# Fitting a nanobody to a Panagrolaimidae PB1 domain

A phenylalanine on a helix marks the centre of this site on a PB1 domain-containing protein from Panagrolaimidae. The binder is a 121-residue nanobody. All structures and outcomes here come from computation, and no affinity is measured.

Target sequence: MDDSLVPSDAVHIKWHHNGSHWHRFSFPADGLDYTCFVDFLKSVEPDFNGQIYYVDDEGDQIRISSTASIDELIRIAFSMQLKVVYLHSGDESTA

Starting nanobody: QVQLQESGGGLVQPGGSLRLSCAASGRLSSDGLMSWFRQAPGKEREFVATASRRGGPTFYADSVQGRFTVSRDNAKNTVYLQMNSLKPEDTAVYYCAIFQYDYYGKGYHYWGQGTQVTVSS

Folding the sequences together gives this model.
Amino acid sequence: MDDSLVPSDAVHIKWHHNGSHWHRFSFPADGLDYTCFVDFLKSVEPDFNGQIYYVDDEGDQIRISSTASIDELIRIAFSMQLKVVYLHSGDESTA
Amino acid sequence: QVQLQESGGGLVQPGGSLRLSCAASGRLSSDGLMSWFRQAPGKEREFVATASRRGGPTFYADSVQGRFTVSRDNAKNTVYLQMNSLKPEDTAVYYCAIFQYDYYGKGYHYWGQGTQVTVSS
């Protein structure tokens, strides 16, 4: 295995908010409660409305809406040996 | 209203350690997040670390992950930042912050006055 790419004890996030604000942060890989995650994101970007997603390997936007969604994201990050997980939020949907 | 009192800053050599403390008082929410931010001269204030309530997960800026540890003592309403393996790039004014919701659900920040950390030989 290539040890140089993935920290075994943290998930690293690059978060793009409103198309212009970038944040890099990490949290322990052993789990993260959804409510705590949302509160943290609001503490960094007060206008964050709770809607956040990543894009999977098929190009689909996958909403993070629960602790189970976060657990799945963590599993994907390690199974694909991602150096960073990209998250996106902001920008209102328009019809 | 919330009052924050930081302490523990100072001058330290590269590779050294410091422990910052921040005691909070006033109208504190049980759900509040306690955080550290820092601001170096000529730069914008940046996130450093957050302690969630009740021993929940901690969050770190990538630049400090693995070197800094945030913790809180809920009985004393105090947040700590243990800073190890300090680098000149860590030189900044460190601010304690609390983020909490009001009755209507709107989030607010409260800030301390800051404590200077200087890492130089």

Numbering runs sequentially along each chain, without an antibody scheme. That phenylalanine, target Phe40, meets binder Leu33 (CDR1), Phe47 (framework), Thr50 and Phe59 (CDR2). Binder CDR3 lies against Asp39, Lys42 and Ser43 on the same target helix. Each step makes replacements in the parent sequence, the best design so far, and is judged against it.

## 1. T58S + F59L

Predicted affinity annotation (T58S + F59L): a steep decline from the parent sequence. No reliable pose emerges. Binder Thr58 only grazes the target, but Phe59 nestles among target Phe25, Phe27, Leu32 and Phe40. Leucine may underfill that aromatic patch, although the two replacements cannot be separated.

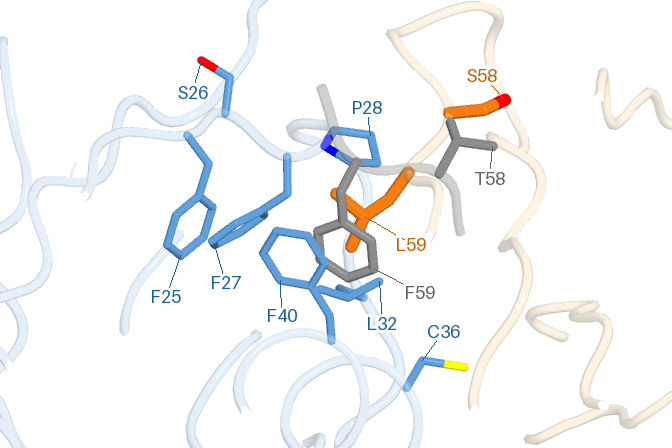
F59L and T58S near target Phe25, Phe27 and Phe40, with old side chains gray, new ones orange and target residues blue. These views use one predicted model apiece and draw its polar contacts as dashes; the text counts only contacts that most of the models share.

## 2. F59S + F99L + H109Y

The F59S + F99L + H109Y variant's predicted affinity drops sharply, and its placement is uncertain. Serine offers the target's aromatic patch little hydrophobic surface. CDR3 also gives up Phe99, which rests on target Lys42 and Ser43, and His109, which hydrogen-bonds to the Ser43 backbone.

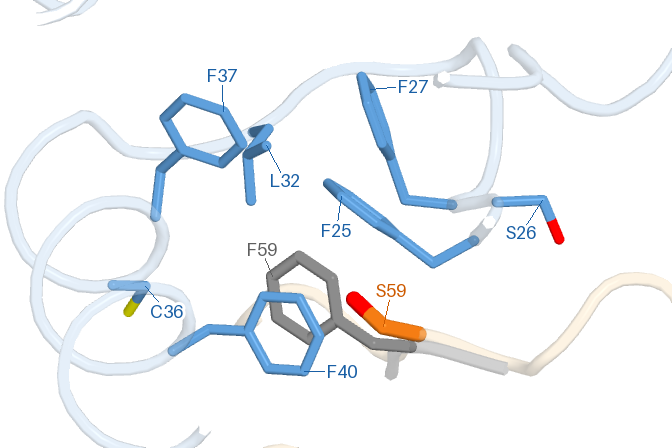
F59S, overlaid on the parent's pose, beside target Phe25, Phe27 and Phe40.

## 3. P57K + F59Y

For P57K + F59Y, the computed call is much worse, with no dependable pose. Binder Pro57 in CDR2 lies on target Leu32 and Cys36. Lysine brings a charge to that nonpolar spot, while tyrosine adds a hydroxyl to the aromatic patch. Either could be costly.

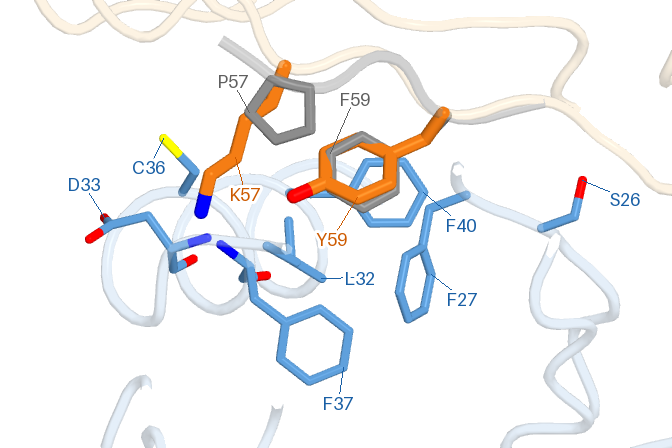
F59Y and P57K, overlaid on the parent's pose, near target Phe27, Leu32 and Cys36.

## 4. L33P + T50G + P57D

The L33P + T50G + P57D variant is expected to bind far less strongly and finds no convincing position. Binder Leu33 and Thr50 both cover target Phe40, which proline and glycine probably leave more exposed. Binder Asp57 could also be repelled by target Asp33.

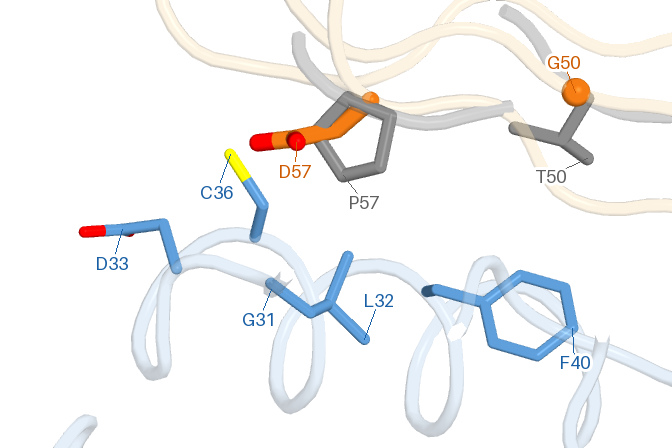
P57D and T50G near target Leu32, Asp33, Cys36 and Phe40.

## 5. L33S + T50S + F99L

Modelled affinity (L33S + T50S + F99L): a large decline. The pose is unresolved. Both serines remove nonpolar carbon from around target Phe40, and leucine lacks the flat face that binder Phe99 presents to the helix.

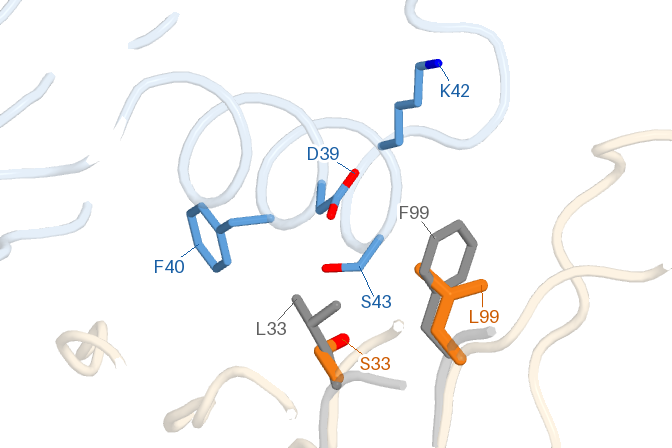
F99L and L33S, overlaid on the parent's pose, by target Asp39, Phe40, Lys42 and Ser43.

## 6. S52Q + P57A + F99P

With S52Q + P57A + F99P, predicted affinity falls heavily and no pose is trustworthy. Binder Ser52 in CDR2 merely brushes target Cys36, so it has little contact to lose. Ala57 offers less surface than proline, and Pro99 both removes an aromatic ring and may distort CDR3.

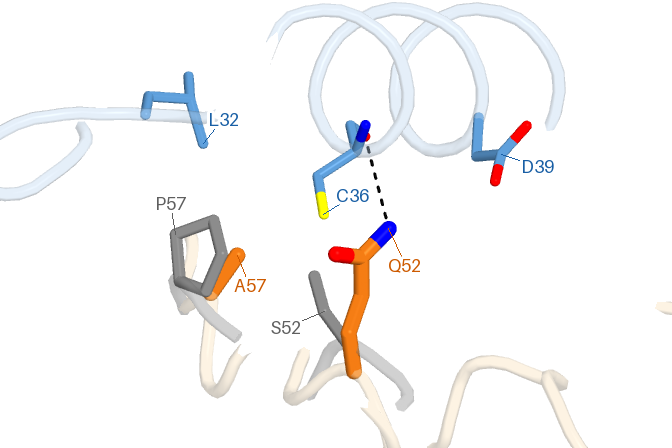
P57A and S52Q near target Leu32, Cys36 and Asp39.

## 7. L33Y + T50W + F99T

L33Y + T50W + F99T receives a computed call of far worse, without a settled pose. Two large rings replace the binder's compact side chains against target Phe40 and may crowd it. Losing binder Phe99 from the helix could equally be responsible.

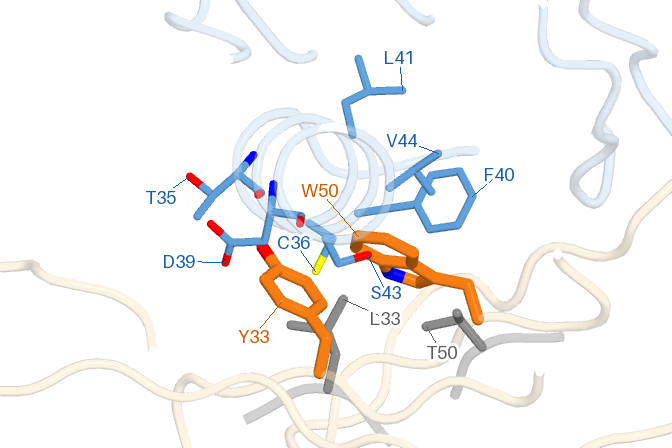
L33Y and T50W, overlaid on the parent's pose, around target Asp39, Phe40 and Ser43.

## 8. L33Y + T58M + F59V

The L33Y + T58M + F59V variant probably binds much less strongly, by prediction, and cannot be placed reliably. Binder Tyr33 again adds bulk by target Phe40, and Met58 lengthens a peripheral side chain. Val59 is likely too short to span the aromatic patch.

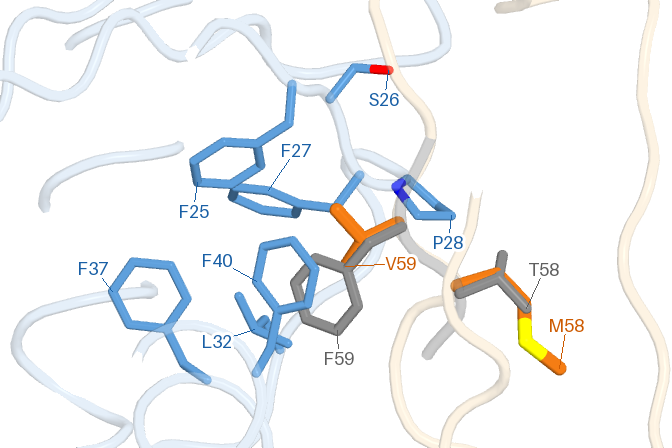
F59V and T58M, overlaid on the parent's pose, near target Phe25, Phe27 and Phe40.

## 9. F59L + F99P + Y101Q

Predicted affinity annotation (F59L + F99P + Y101Q): far below the parent sequence. The binder has no clear pose. Besides both phenylalanines, it loses CDR3's Tyr101, which lies against target Asp39 and hydrogen-bonds to it. Glutamine can donate a hydrogen bond but supplies no ring for packing.

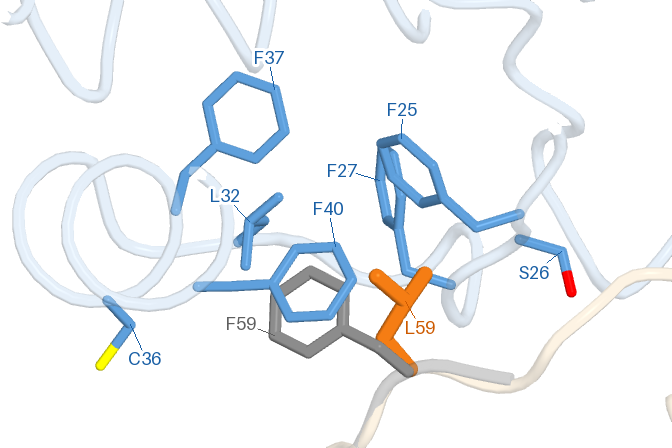
F59L, overlaid on the parent's pose, among target Phe25, Phe27, Leu32 and Phe40.

## 10. S52V + P57W

The S52V + P57W variant's predicted affinity increases. Binder Val52 makes firmer contact with target Cys36 than serine does. Trp57 keeps proline's partners, target Leu32 and Cys36, and extends over Gly31 and Asp33, suggesting that this loop has room for a broad ring. Binder Gln65 also reaches target His12. Both replacements enter the parent sequence.

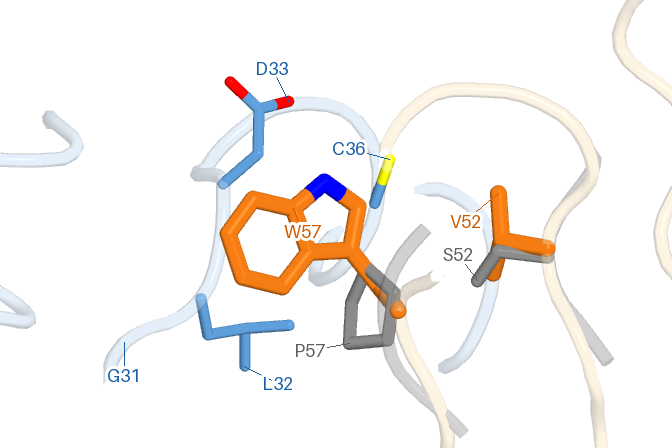
P57W and S52V against target Gly31, Leu32, Asp33 and Cys36.

## 11. T50W + F59W

The computed call on T50W + F59W is much worse, and the pose becomes uncertain. Binder Thr50 already meets target Phe40, while Phe59 now touches target Phe37 as well as its earlier partners. Two tryptophans plausibly overfill this snug space.

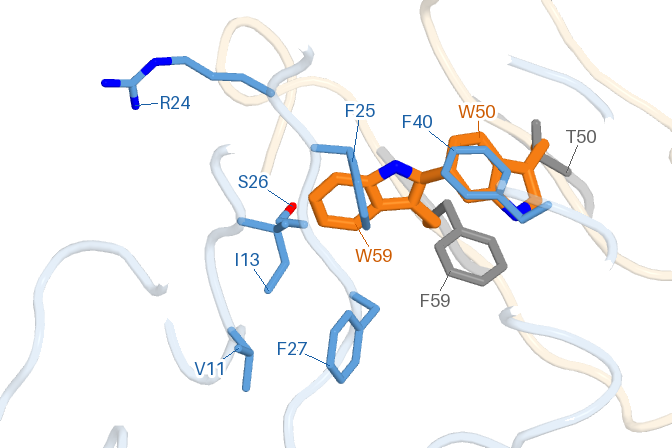
F59W and T50W, overlaid on the parent's pose, near target Phe25, Phe27 and Phe40.

## 12. W57L + Y101R + G107P

The W57L + Y101R + G107P variant is predicted to bind more strongly. Binder Arg101 turns tyrosine's hydrogen bond with target Asp39 into a salt bridge. Pro107 in CDR3 leans on target Lys42, where glycine has no steady contact, and may stiffen the loop. Leu57 covers less than tryptophan, touching target Pro28 and Leu32.

Binder Phe37 and Phe47 gain contact with target Val44, while binder Asp62 loses a salt bridge to target Arg24. No single replacement can take the credit, and all three are carried forward.

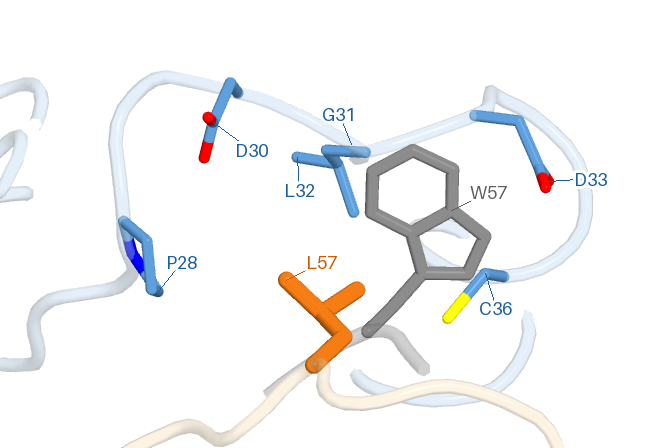
W57L beside target Pro28, Gly31, Leu32, Asp33 and Cys36.

## 13. L33I + V52I + R101H

Modelled affinity (L33I + V52I + R101H): a large decline. Binder Ile33 keeps leucine's contact with target Asp39 but loses Phe40, so side-chain shape seems to matter. His101, shorter and mostly neutral, forfeits the Asp39 salt bridge. Ile52 gains packing on target Cys36, apparently too little to compensate.

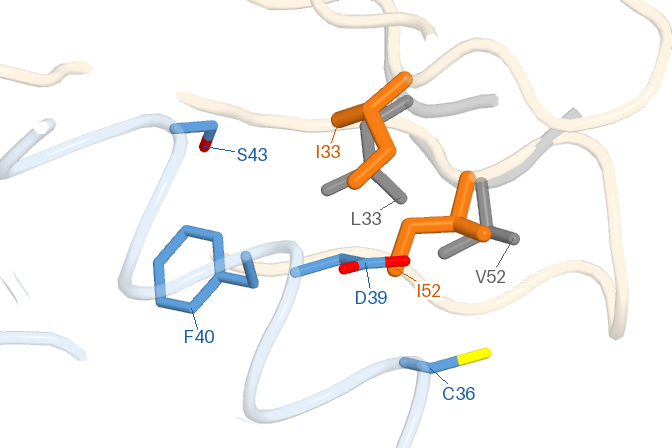
L33I and V52I near target Cys36, Asp39 and Phe40.

## 14. R101Y + Y108V + H109N

For R101Y + Y108V + H109N, predicted affinity decreases sharply. The restored binder Tyr101 hardly reaches target Asp39, leaving the salt bridge unreplaced. Asn109 loses histidine's hydrogen bond to the target Lys42 backbone and its contact with target Pro46. Binder position 108 has no stable contact before or after.

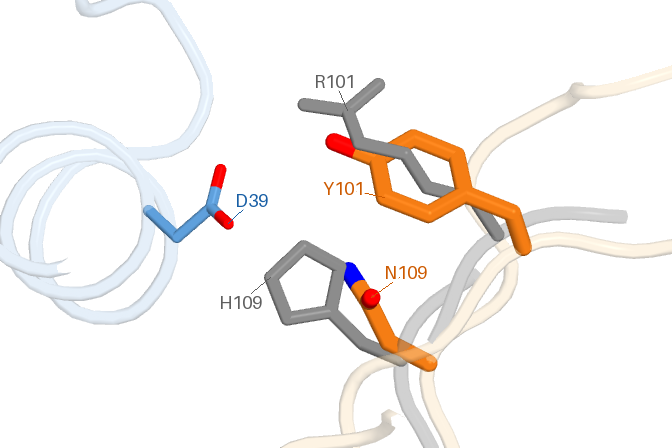
R101Y and H109N with target Asp39, the parent overlaid on the new pose.

## 15. V52S + L57W + Y108L

V52S + L57W + Y108L earns a computed call of better. Binder Trp57 trades leucine's contact with target Pro28 for Asp33 and Cys36, while keeping Leu32. Ser52, like valine, only skims target Cys36, and Leu108 has no lasting target contact. Binder Gln65 and His109 lose their hydrogen bonds to target Ser26 and Lys42, but Arg101 retains its salt bridge. Wider coverage by tryptophan is a plausible, unisolated cause of the gain. All three replacements join the parent sequence.

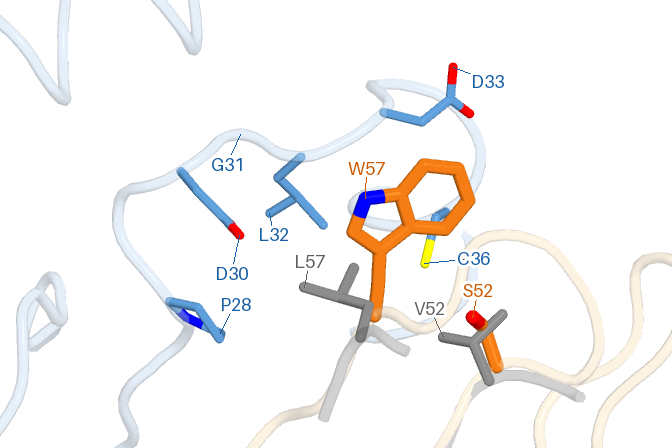
L57W and V52S by target Pro28, Leu32, Asp33 and Cys36.

## 16. S52G + F99N + P107L

The S52G + F99N + P107L variant is expected to bind less strongly. Binder Phe99 spans target Asp39, Lys42 and Ser43, whereas Asn99 keeps only Ser43. Leu107 adds Asp39 to proline's Lys42 contact but may loosen CDR3. Gly52, like serine, scarcely meets the target. The lost ring is a likely cost, despite a regained salt bridge between binder Asp62 and target Arg24.

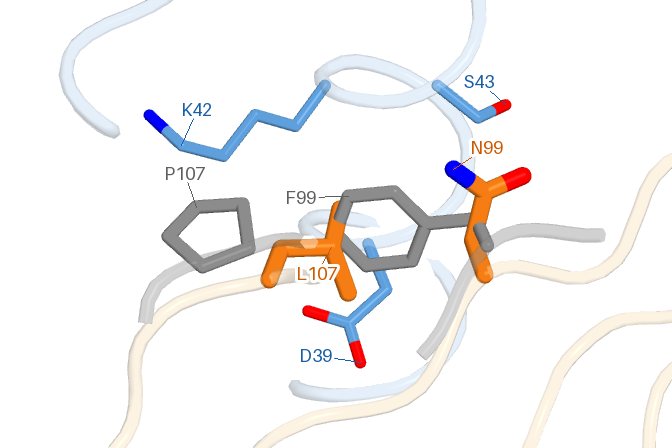
F99N and P107L along target Asp39, Lys42 and Ser43.

## 17. S52R + R101N

Predicted affinity annotation (S52R + R101N): a steep decline. Binder Arg52 forms a salt bridge with target Asp33 and presses on Cys36. Asn101, however, loses the bridge to target Asp39, and binder Phe99 and Pro107 both leave target Lys42. The two bridges seem not to be interchangeable, perhaps because the one to Asp39 holds CDR3 against the helix.

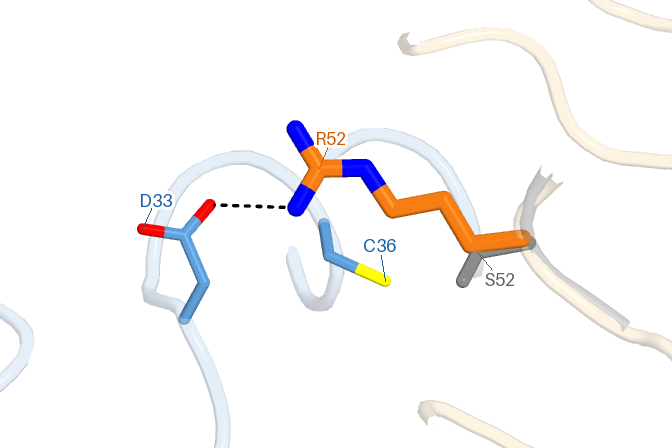
S52R beside target Asp33 and Cys36.

## What the target wants

The best design comes from step 15 and differs from the start by P57W + Y101R + G107P + Y108L. It is predicted to bind far more strongly than the starting nanobody, with a confidently modelled interface.

Final nanobody: QVQLQESGGGLVQPGGSLRLSCAASGRLSSDGLMSWFRQAPGKEREFVATASRRGGWTFYADSVQGRFTVSRDNAKNTVYLQMNSLKPEDTAVYYCAIFQRDYYGKPLHYWGQGTQVTVSS

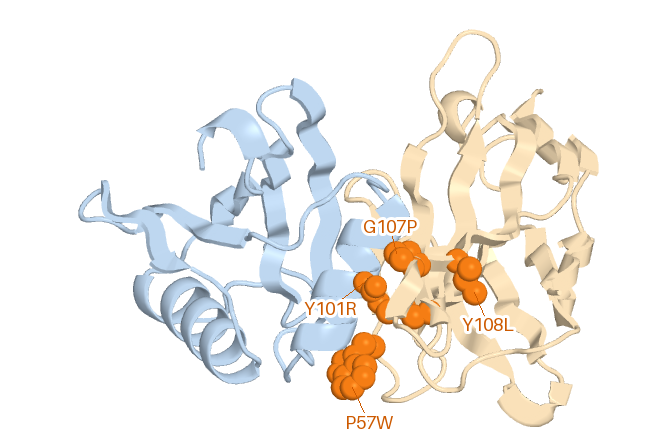
The final complex, with the target pale blue, the binder pale orange and side chains that differ from the start as orange spheres.

The predictions favor a closely fitted core around target Phe40, made of binder Leu33, Phe47, Thr50 and Phe59. Every variant altering position 33, 50 or 59 fares much worse, whether the side chain grows or shrinks, though always alongside other replacements. Beside this core, binder Tyr60 and Asp62 form backbone hydrogen bonds with target Ser26 and Arg24 on the strand.

Along the target helix, the predictions favor an aromatic ring at binder position 99, a long positive side chain at 101 for target Asp39, and His109 near target Ser43 and Pro46. Pro107 fits against target Lys42. Over target Leu32, binder position 57 suits a large hydrophobic residue, with tryptophan in the best design and leucine also tolerated. Binder Ser52 and Leu108 contribute little direct contact.

The modelled results argue against resizing the core, replacing binder Phe99, or giving up the salt bridge to target Asp39 for a new contact at the rim.